The target was TreC from Twortvirinae, possibly a single domain of it, and the binder was a nanobody, numbered sequentially along its chain.

Target: MYKLKGEISMITEKQNNIINVLENEGLEVDGSQGYYIIQDSEGHSITMDFVEDYYAEILDNDLRATTVSLDQEHLLLTEVLDALDYDFEEVL

Starting nanobody: QVQLQESGGGLVQAGGSLRLSCAASGNIDRILVMGWYRQAPGKERELVASILLSGRAIYADSVKGRFTISRDNAKNTVYLQMNSLKPEDTAVYYCAANTGSVGFRTLSDEEAYDYWGQGTQVTVSS

Structure prediction before any mutation:
């Protein structure tokens, strides 16, 4: 059980570290109890669910999904940023 | 290395119910997504419902409120409870699964699923 944003939470230390990684990248993470909406500065959003204590399950608004181990924080951040950018059109 | 076996199909009158099951077997570490597709004669195969490891489910609009997908992770089995069946639900129903993920997969695309069952016929008489 870990403190999250000044509240007593039922999430693990690894799960809390993931929230911190996302917020340190400038993302807004809103939610509790293992379910979160992650939003960037342009208002793009995705959802994240912690599964079986060891995984994060990410689902975007276009019904794309991925599941990433919490031991792979770098990969998880990359997947979140990619999902937030999914509708981005190449203009070059 | 993974086999999917559907069961529970059959003939039912309009307004009736059926429950489909799909059991996965073989060399399975974890099944990330399981789902049901259907294909009516002369039509393309379409997503009916998918369920994520978390239990989060998505549904085709045509079945929302009538069908319920569920899974038993311990048995690697997915179920489709089909209520208020209509003649237009007549199709071959296929079980599908994804056991690995490198990047995002669109759950309504057939390419999101690595393994497929042989299908089970559901026929709804009017």
């Amino acid at each position: 059980m870990y403190k999250l944003k000044g509240e007593i939470s039922m999430i693990t230390e690894k799960q809390n570290n993931i929230i911190n990684v996302l917020e340190n990248e400038g993302l807004e993470v809103d939610g509790s109890q293992g379910y979160y909406i992650i939003q960037d500065s342009e208002g793009h959003s995705i959802t994240m669910d912690f599964v079986e204590d060891y995984y994060a399950e990410i689902l975007d608004n276009d019904l794309r999904a991925t599941t990433v181990s919490l031991d792979q924080e770098h990969l998880l951040l990359t997947e979140v940023l990619d999902a937030l950018d999914y509708d981005f059109e190449e203009v070059l | 290395q993974v086999q999917l076996q559907e069961s529970g199909g059959g003939l039912v009158q309009a307004g009736g119910s059926l429950r489909l099951s799909c059991a996965a077997s073989g060399n399975i570490d974890r099944i990330l997504v399981m789902g049901w597709y259907r294909q009516a004669p002369g039509k393309e195969r379409e997503l009916v419902a998918s369920i994520l490891l978390s239990g989060r489910a998505i549904y085709a609009d045509s079945v929302k409120g009538r069908f319920t997908i569920s899974r038993d992770n311990a048995k690697n089995t997915v179920y489709l409870q089909m209520n208020s069946l209509k003649p237009e639900d007549t199709a071959v129903y296929y079980c599908a699964a994804n056991t690995g993920s490198v990047g995002f997969r669109t759950l309504s695309d057939e390419e999101a699923y690595d393994y497929w069952g042989q299908g089970t016929q559901v026929t709804v008489s009017s």

All structures and binding outcomes below were computed predictions, not measurements.

## Candidate 1

For Phe104Leu in CDR3, the prediction was tighter binding, and it became the incumbent. Leucine kept phenylalanine's contacts with target Arg64, Ala65, Thr66 and Ala83, lost Ile58 and Glu79, and gained Asp82. An aliphatic chain may have fitted between strand and helix better than a rigid ring.

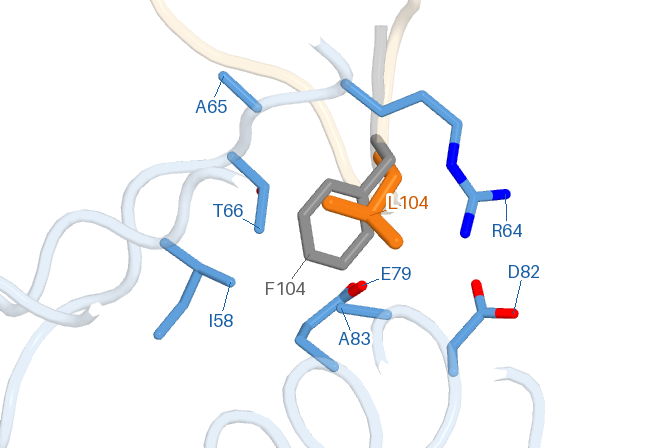
Phe104Leu near target Arg64, Ala65, Thr66 and Ala83, with the old side chain gray, the new one orange and target residues blue. The close-ups each come from a single predicted structure, whose polar contacts are dashed; the discussion ignores those that don't recur across predictions.

## Candidate 2

Thr106Arg in CDR3 left the predicted hold on the target about as it was, and was not retained. Threonine had only grazed target residues 62–64, whereas arginine lay against Arg64 and hydrogen-bonded to Tyr86 and the Asp62 backbone. Neighboring positive charges may have offset these gains.

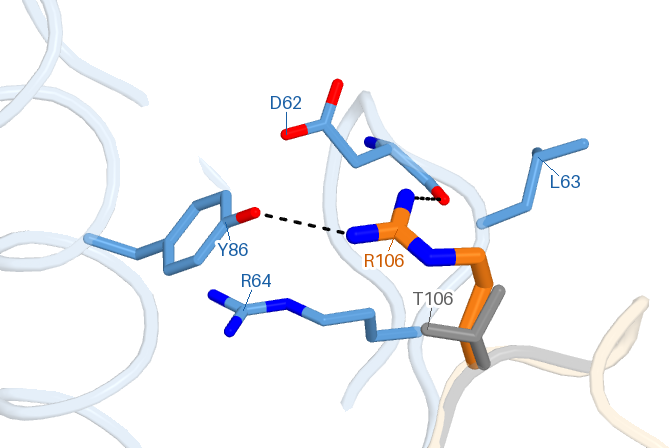
Thr106Arg beside target Asp62, Leu63, Arg64 and Tyr86.

## Candidate 3

The CDR3 variant Val102Phe + Arg105Phe was predicted to bind less well and was dropped. Position 102 exchanged a marginal contact with target Glu79 for one with Thr66. Phe105 kept the backbone hydrogen bond to target Ala65 and also rested against it. These contacts did not explain the decline.

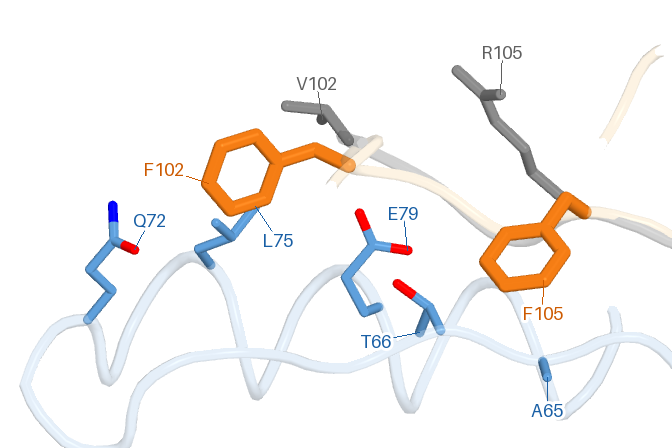
Val102Phe + Arg105Phe near target Ala65, Thr66 and Glu79.

## Candidate 4

With Arg30Leu + Leu32Ala + Leu104Met + Thr106Arg introduced, predicted affinity rose, and all four were carried forward. In CDR1, Leu30 kept target Tyr55 but gave up a salt bridge to Glu52, and Ala32 largely withdrew from Thr67. In CDR3, Arg106 formed a salt bridge with target Asp62, while flexible Met104 reached Ile58, Leu59 and Asp60. That broader burial plausibly helped, but was not tested alone.

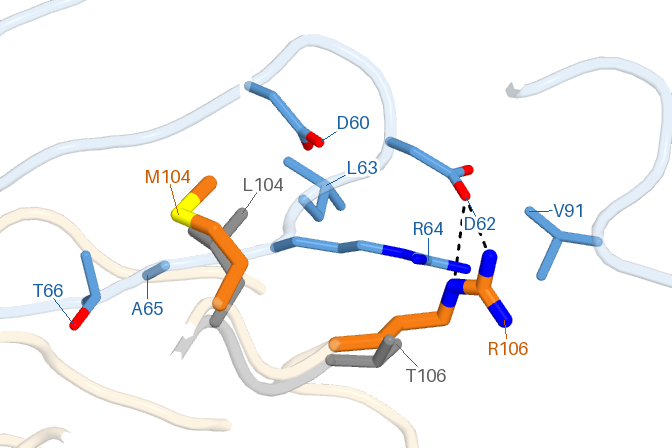
Leu104Met + Thr106Arg along target Asp60, Asp62, Arg64 and Ala65.

## Candidate 5

For Gly103Ser in CDR3, predicted binding fell sharply, and the incumbent stood. The glycine backbone had hydrogen-bonded to target Glu79, but the variant could not be placed reliably on the target. The loop probably needed glycine's small size or unusual backbone freedom.

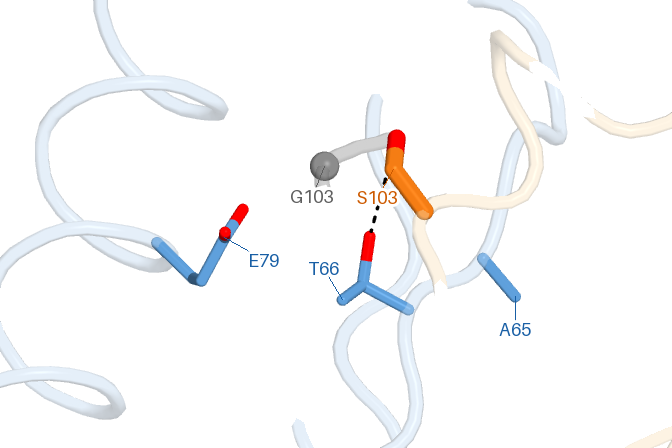
Gly103Ser near target Ala65, Thr66 and Glu79.

## Candidate 6

Val33Phe in CDR1 tightened the modelled hold and was adopted. Valine had made no consistent contact, and phenylalanine only brushed target Ala65. Binder Leu30 and Leu52 gained target Thr67 and Leu59, respectively, while binder Leu53 and Leu107 lost Glu52 and Ala65. The benefit may have been indirect, through repositioning of the loops.

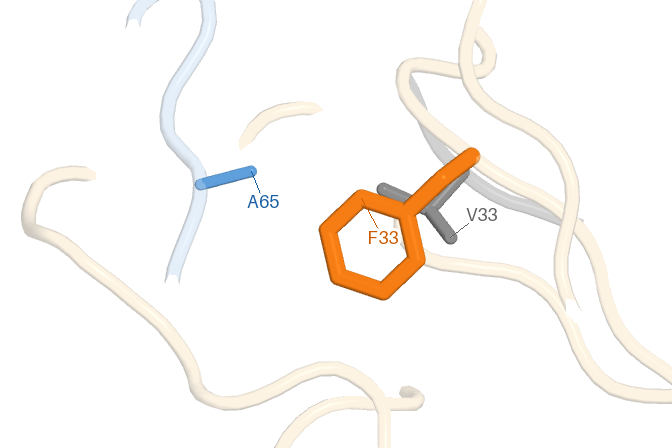
Val33Phe beside target Ala65.

## Candidate 7

The Leu30His + Leu53Arg + Arg105Trp + Leu107Met variant was predicted to bind far less well and was discarded. His30 lost leucine's contacts with target Tyr55 and Thr67, although Arg53 in CDR2 gained Thr67 and a salt bridge to Glu52. Positions 105 and 107 kept their backbone bonds, but binder Ile58 left target Leu63. Lost hydrophobic contact may have outweighed the new charge pair.

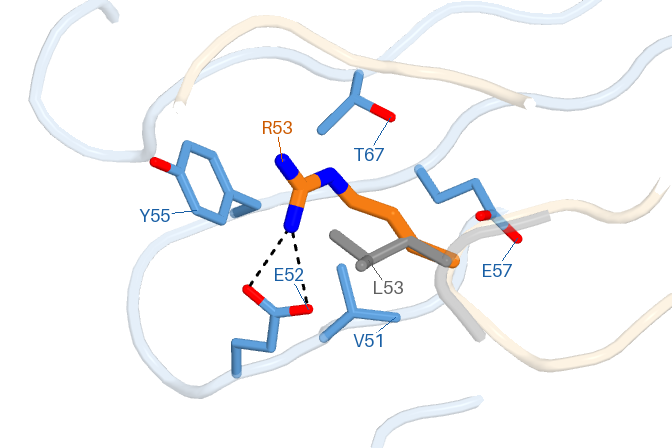
Leu53Arg among target Val51, Glu52, Glu57 and Thr67.

## Candidate 8

With Leu52Trp + Ser54Lys + Met104Ser + Arg105Tyr introduced, predicted affinity dropped steeply, and the set was rejected. No dependable binding arrangement emerged. Bulkier residues had replaced Leu52 and Ser54, both in contact with target Glu57, and serine was too short to fill methionine's site. No single cause could be assigned.

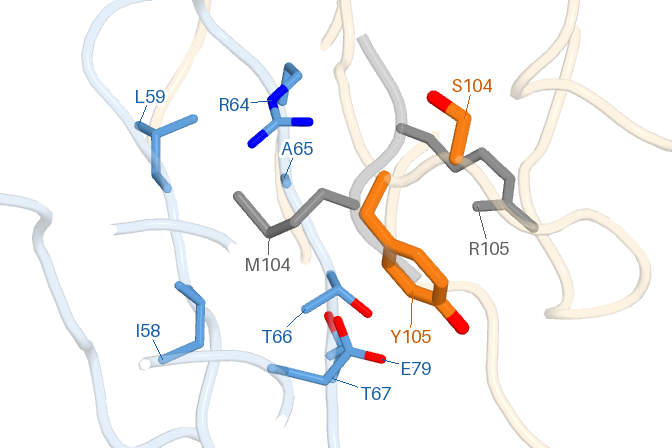
Met104Ser + Arg105Tyr, overlaid on the incumbent's pose, near target Ile58, Arg64, Ala65 and Thr66.

## Candidate 9

For Arg56His in CDR2, predicted binding was essentially flat, so arginine stayed. Histidine still touched target Leu59 but lost the hydrogen bond to Thr47 and the salt bridge to Asp49. Those bonds were apparently dispensable, or were offset as binder Leu52 gained target Ala65 and Arg106 paired with Asp62.

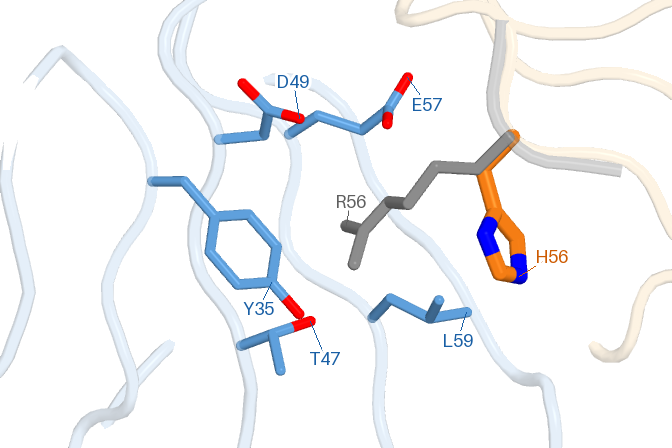
Arg56His near target Thr47, Asp49 and Leu59.

## Candidate 10

Leu52Val in CDR2 loosened the predicted hold and was not kept. The shorter side chain still met target Glu57 but no longer reached Leu59, suggesting that leucine's length was needed to cover this hydrophobic patch.

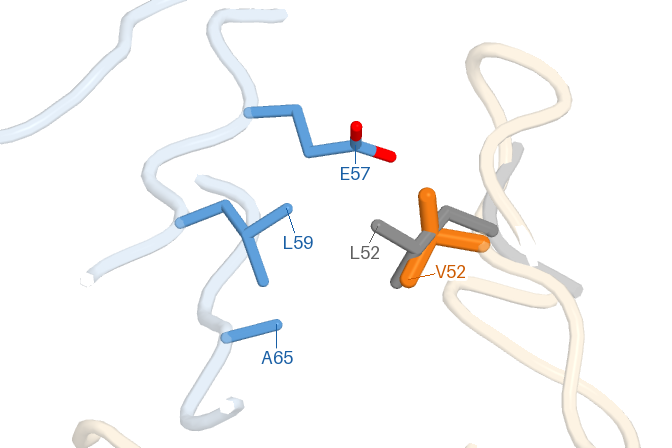
Leu52Val facing target Glu57, Leu59 and Ala65.

## Candidate 11

The Leu53Val + Met104Tyr variant was predicted to bind more weakly, leaving the incumbent in place. Val53 preserved leucine's interactions with target Val51 and Glu57 and added Glu52. Tyr104 lost target Asp60 but hydrogen-bonded to the Glu79 backbone. As with phenylalanine, a ring may have fitted poorly here, though valine could also have contributed.

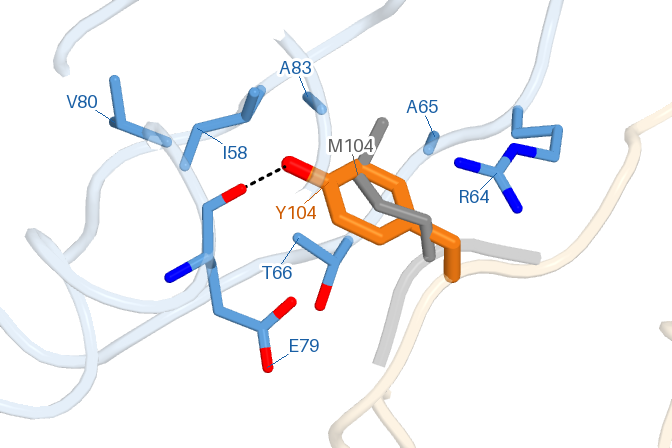
Met104Tyr among target Ile58, Arg64, Glu79 and Ala83.

## Candidate 12

With Arg56Trp + Met104Tyr introduced, computed affinity fell markedly, and neither was retained. Tyr104 repeated its previous contacts. Trp56 lay against target Leu59 and Leu63 but forfeited arginine's bonds to Thr47 and Asp49. Histidine had lost those without penalty, so the bulk of the two rings was a likelier cause, perhaps with repulsion as binder Arg106 approached target Arg64.

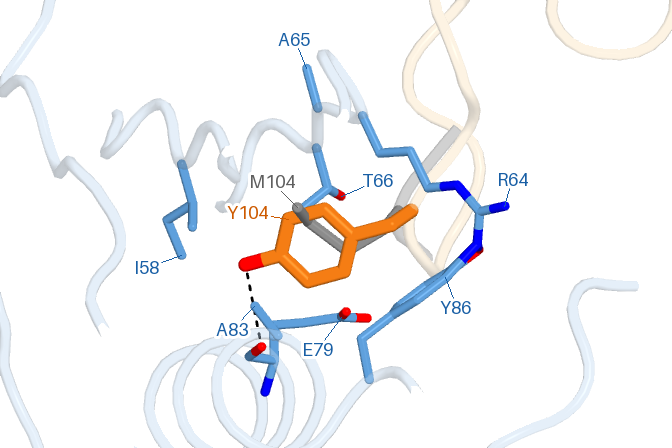
Met104Tyr near target Ala65, Thr66, Glu79 and Tyr86.

## Candidate 13

For Leu52Val + Arg106His, the prediction was weaker binding, and the pair was set aside. His106 preserved arginine's contacts with target Arg64 and the Asp62 backbone. Val52 again lost target Leu59, and binder Arg56 lost its salt bridge to Asp49. The decline resembled that from Leu52Val alone, suggesting histidine mattered little.

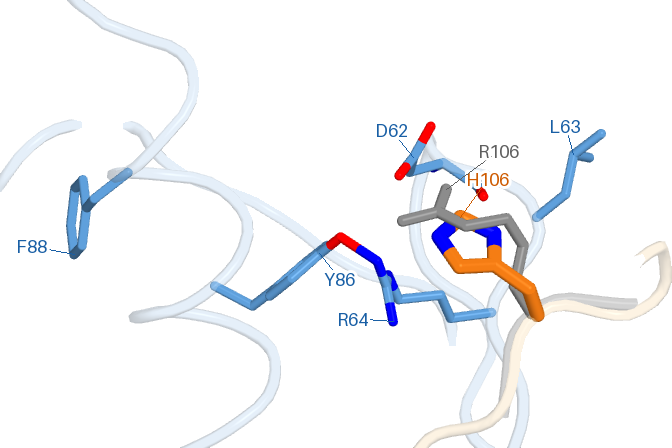
Arg106His beside target Asp62, Leu63 and Arg64.

## Candidate 14

Ser54Arg + Arg105Gln + Arg106Tyr + Leu107Ile left the modelled hold much looser and was rejected. Arg54 traded serine's hydrogen bonds with target Glu57 for bonds to the Gly34 and Phe50 backbones, while binder Arg56 lost Thr47 and Asp49. Tyr106 lost target Asp62, whereas Gln105 and Ile107 kept their backbone bonds. Disruption of CDR2's anchoring was a plausible cause.

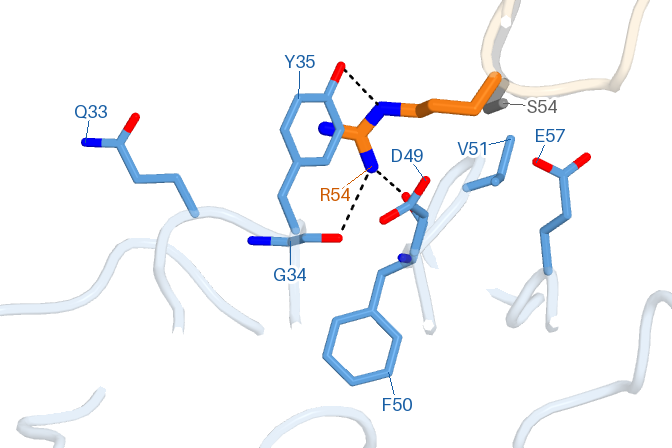
Ser54Arg among target Gly34, Asp49, Phe50 and Glu57.

## Candidate 15

The Leu52Trp + Val102Ala variant was predicted to bind far more weakly and was dropped. Trp52 exchanged target Leu59 for Ala65, and Ala102 lost valine's faint contacts with Leu75 and Glu79. Binder Ile58 also separated from target Leu63, and Met104 from target Ile58, suggesting that the large indole wedged the surfaces apart.

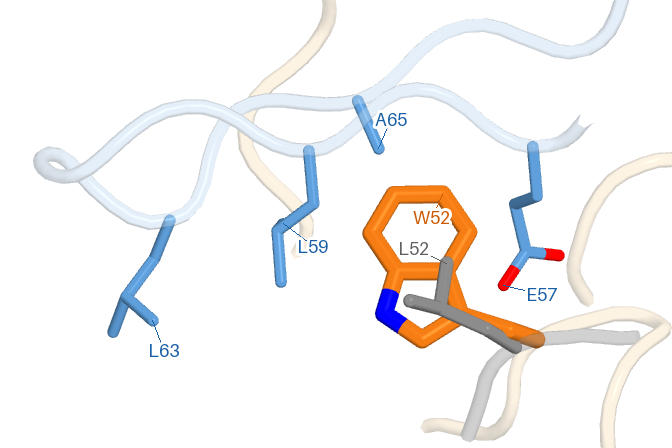
Leu52Trp near target Glu57, Leu59, Leu63 and Ala65.

## Candidate 16

With Ser101Pro + Leu107Phe introduced in CDR3, predicted affinity increased, and this became the incumbent. Phe107 kept the backbone bond to target Leu63 and added side-chain contact with it. Pro101 lost serine's slight contact with target Thr66 but may have stiffened the loop. CDR2 gained target Tyr35, Tyr55 and Ala65 while losing Thr47. The two contributions were not separated.

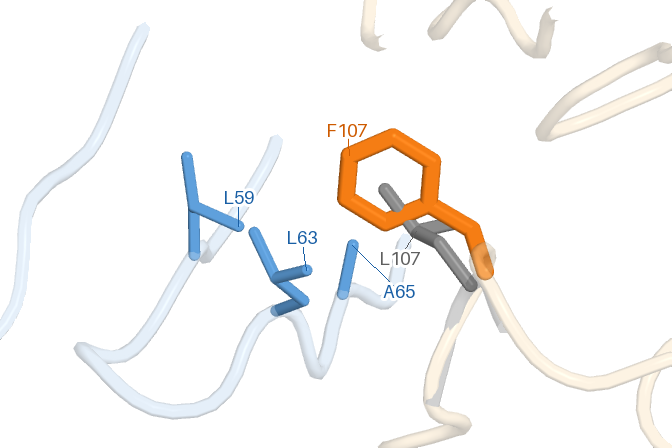
Leu107Phe beside target Leu59, Leu63 and Ala65.

## Candidate 17

For Phe33Ser + Arg56Ile + Ile58Tyr + Gly103Lys, predicted binding was far weaker, and the incumbent remained. Ser33 lost its light touch on target Ala65, and Ile56 lost Tyr35 and Asp49, although Tyr58 still met Leu63. Lys103 lacked glycine's backbone bond, here to target Thr66. Replacing that glycine had already been costly alone and was a likely contributor.

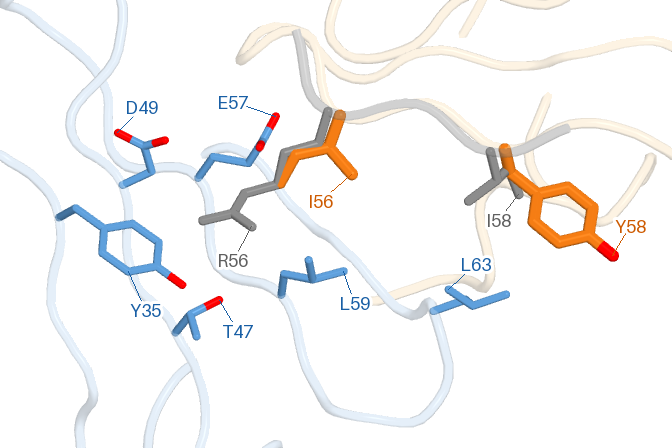
Arg56Ile + Ile58Tyr near target Tyr35, Asp49, Leu59 and Leu63.

## Candidate 18

Ile58Asp + Arg106Val greatly loosened the predicted hold and was not adopted. Asp58 in CDR2 nearly lost contact with target Leu63, and Val106 kept Arg64 but lost Leu63 and the bonds to Asp62. Since threonine and arginine had performed alike at 106, placing a carboxylate beside hydrophobic Leu63 on an acidic target was the likelier liability.

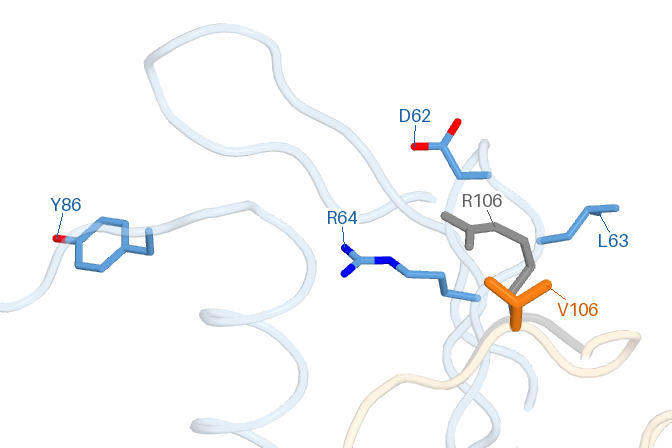
Arg106Val beside target Asp62, Leu63, Arg64 and Tyr86.

## Final design

Candidate 16 was the best overall, with a confidently modelled interface and far better predicted binding than the start. It carried Arg30Leu + Leu32Ala + Val33Phe + Ser101Pro + Phe104Met + Thr106Arg + Leu107Phe.

Final nanobody: QVQLQESGGGLVQAGGSLRLSCAASGNIDLIAFMGWYRQAPGKERELVASILLSGRAIYADSVKGRFTISRDNAKNTVYLQMNSLKPEDTAVYYCAANTGPVGMRRFSDEEAYDYWGQGTQVTVSS

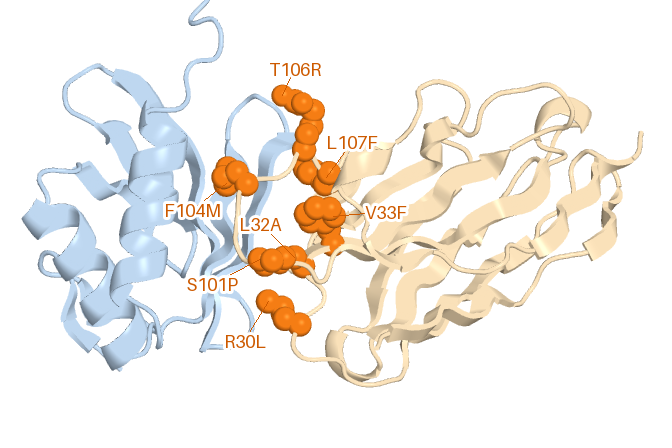
The final complex, with the target pale blue, the binder pale orange and side chains differing from the start as orange spheres.

The predictions favored a CDR3 that paired with the target strand at Leu63 and Ala65 through the backbones of binder positions 107 and 105. They preferred glycine at 103 and a flexible aliphatic chain at 104, between target Ile58, Ala65 and Ala83. Phe107 against target Leu63 and Leu30 against Tyr55 were favored only in combinations, whereas Phe33 helped alone.

In CDR2, the favored pattern was leucine at 52 over target Leu59, leucine at 53 against Val51, a small serine at 54 hydrogen-bonding to Glu57, and a hydrophobic residue at 58 against Leu63. The polar bonds of binder Arg56 and Arg106 appeared less decisive.

The predictions argued against replacing binder Gly103 or shortening Leu52. Less certainly, they disfavored rings at 104, tryptophan at 52 or 56, long basic residues at 54 and an acid at 58. Added hydrogen bonds or salt bridges did not by themselves ensure better predicted binding.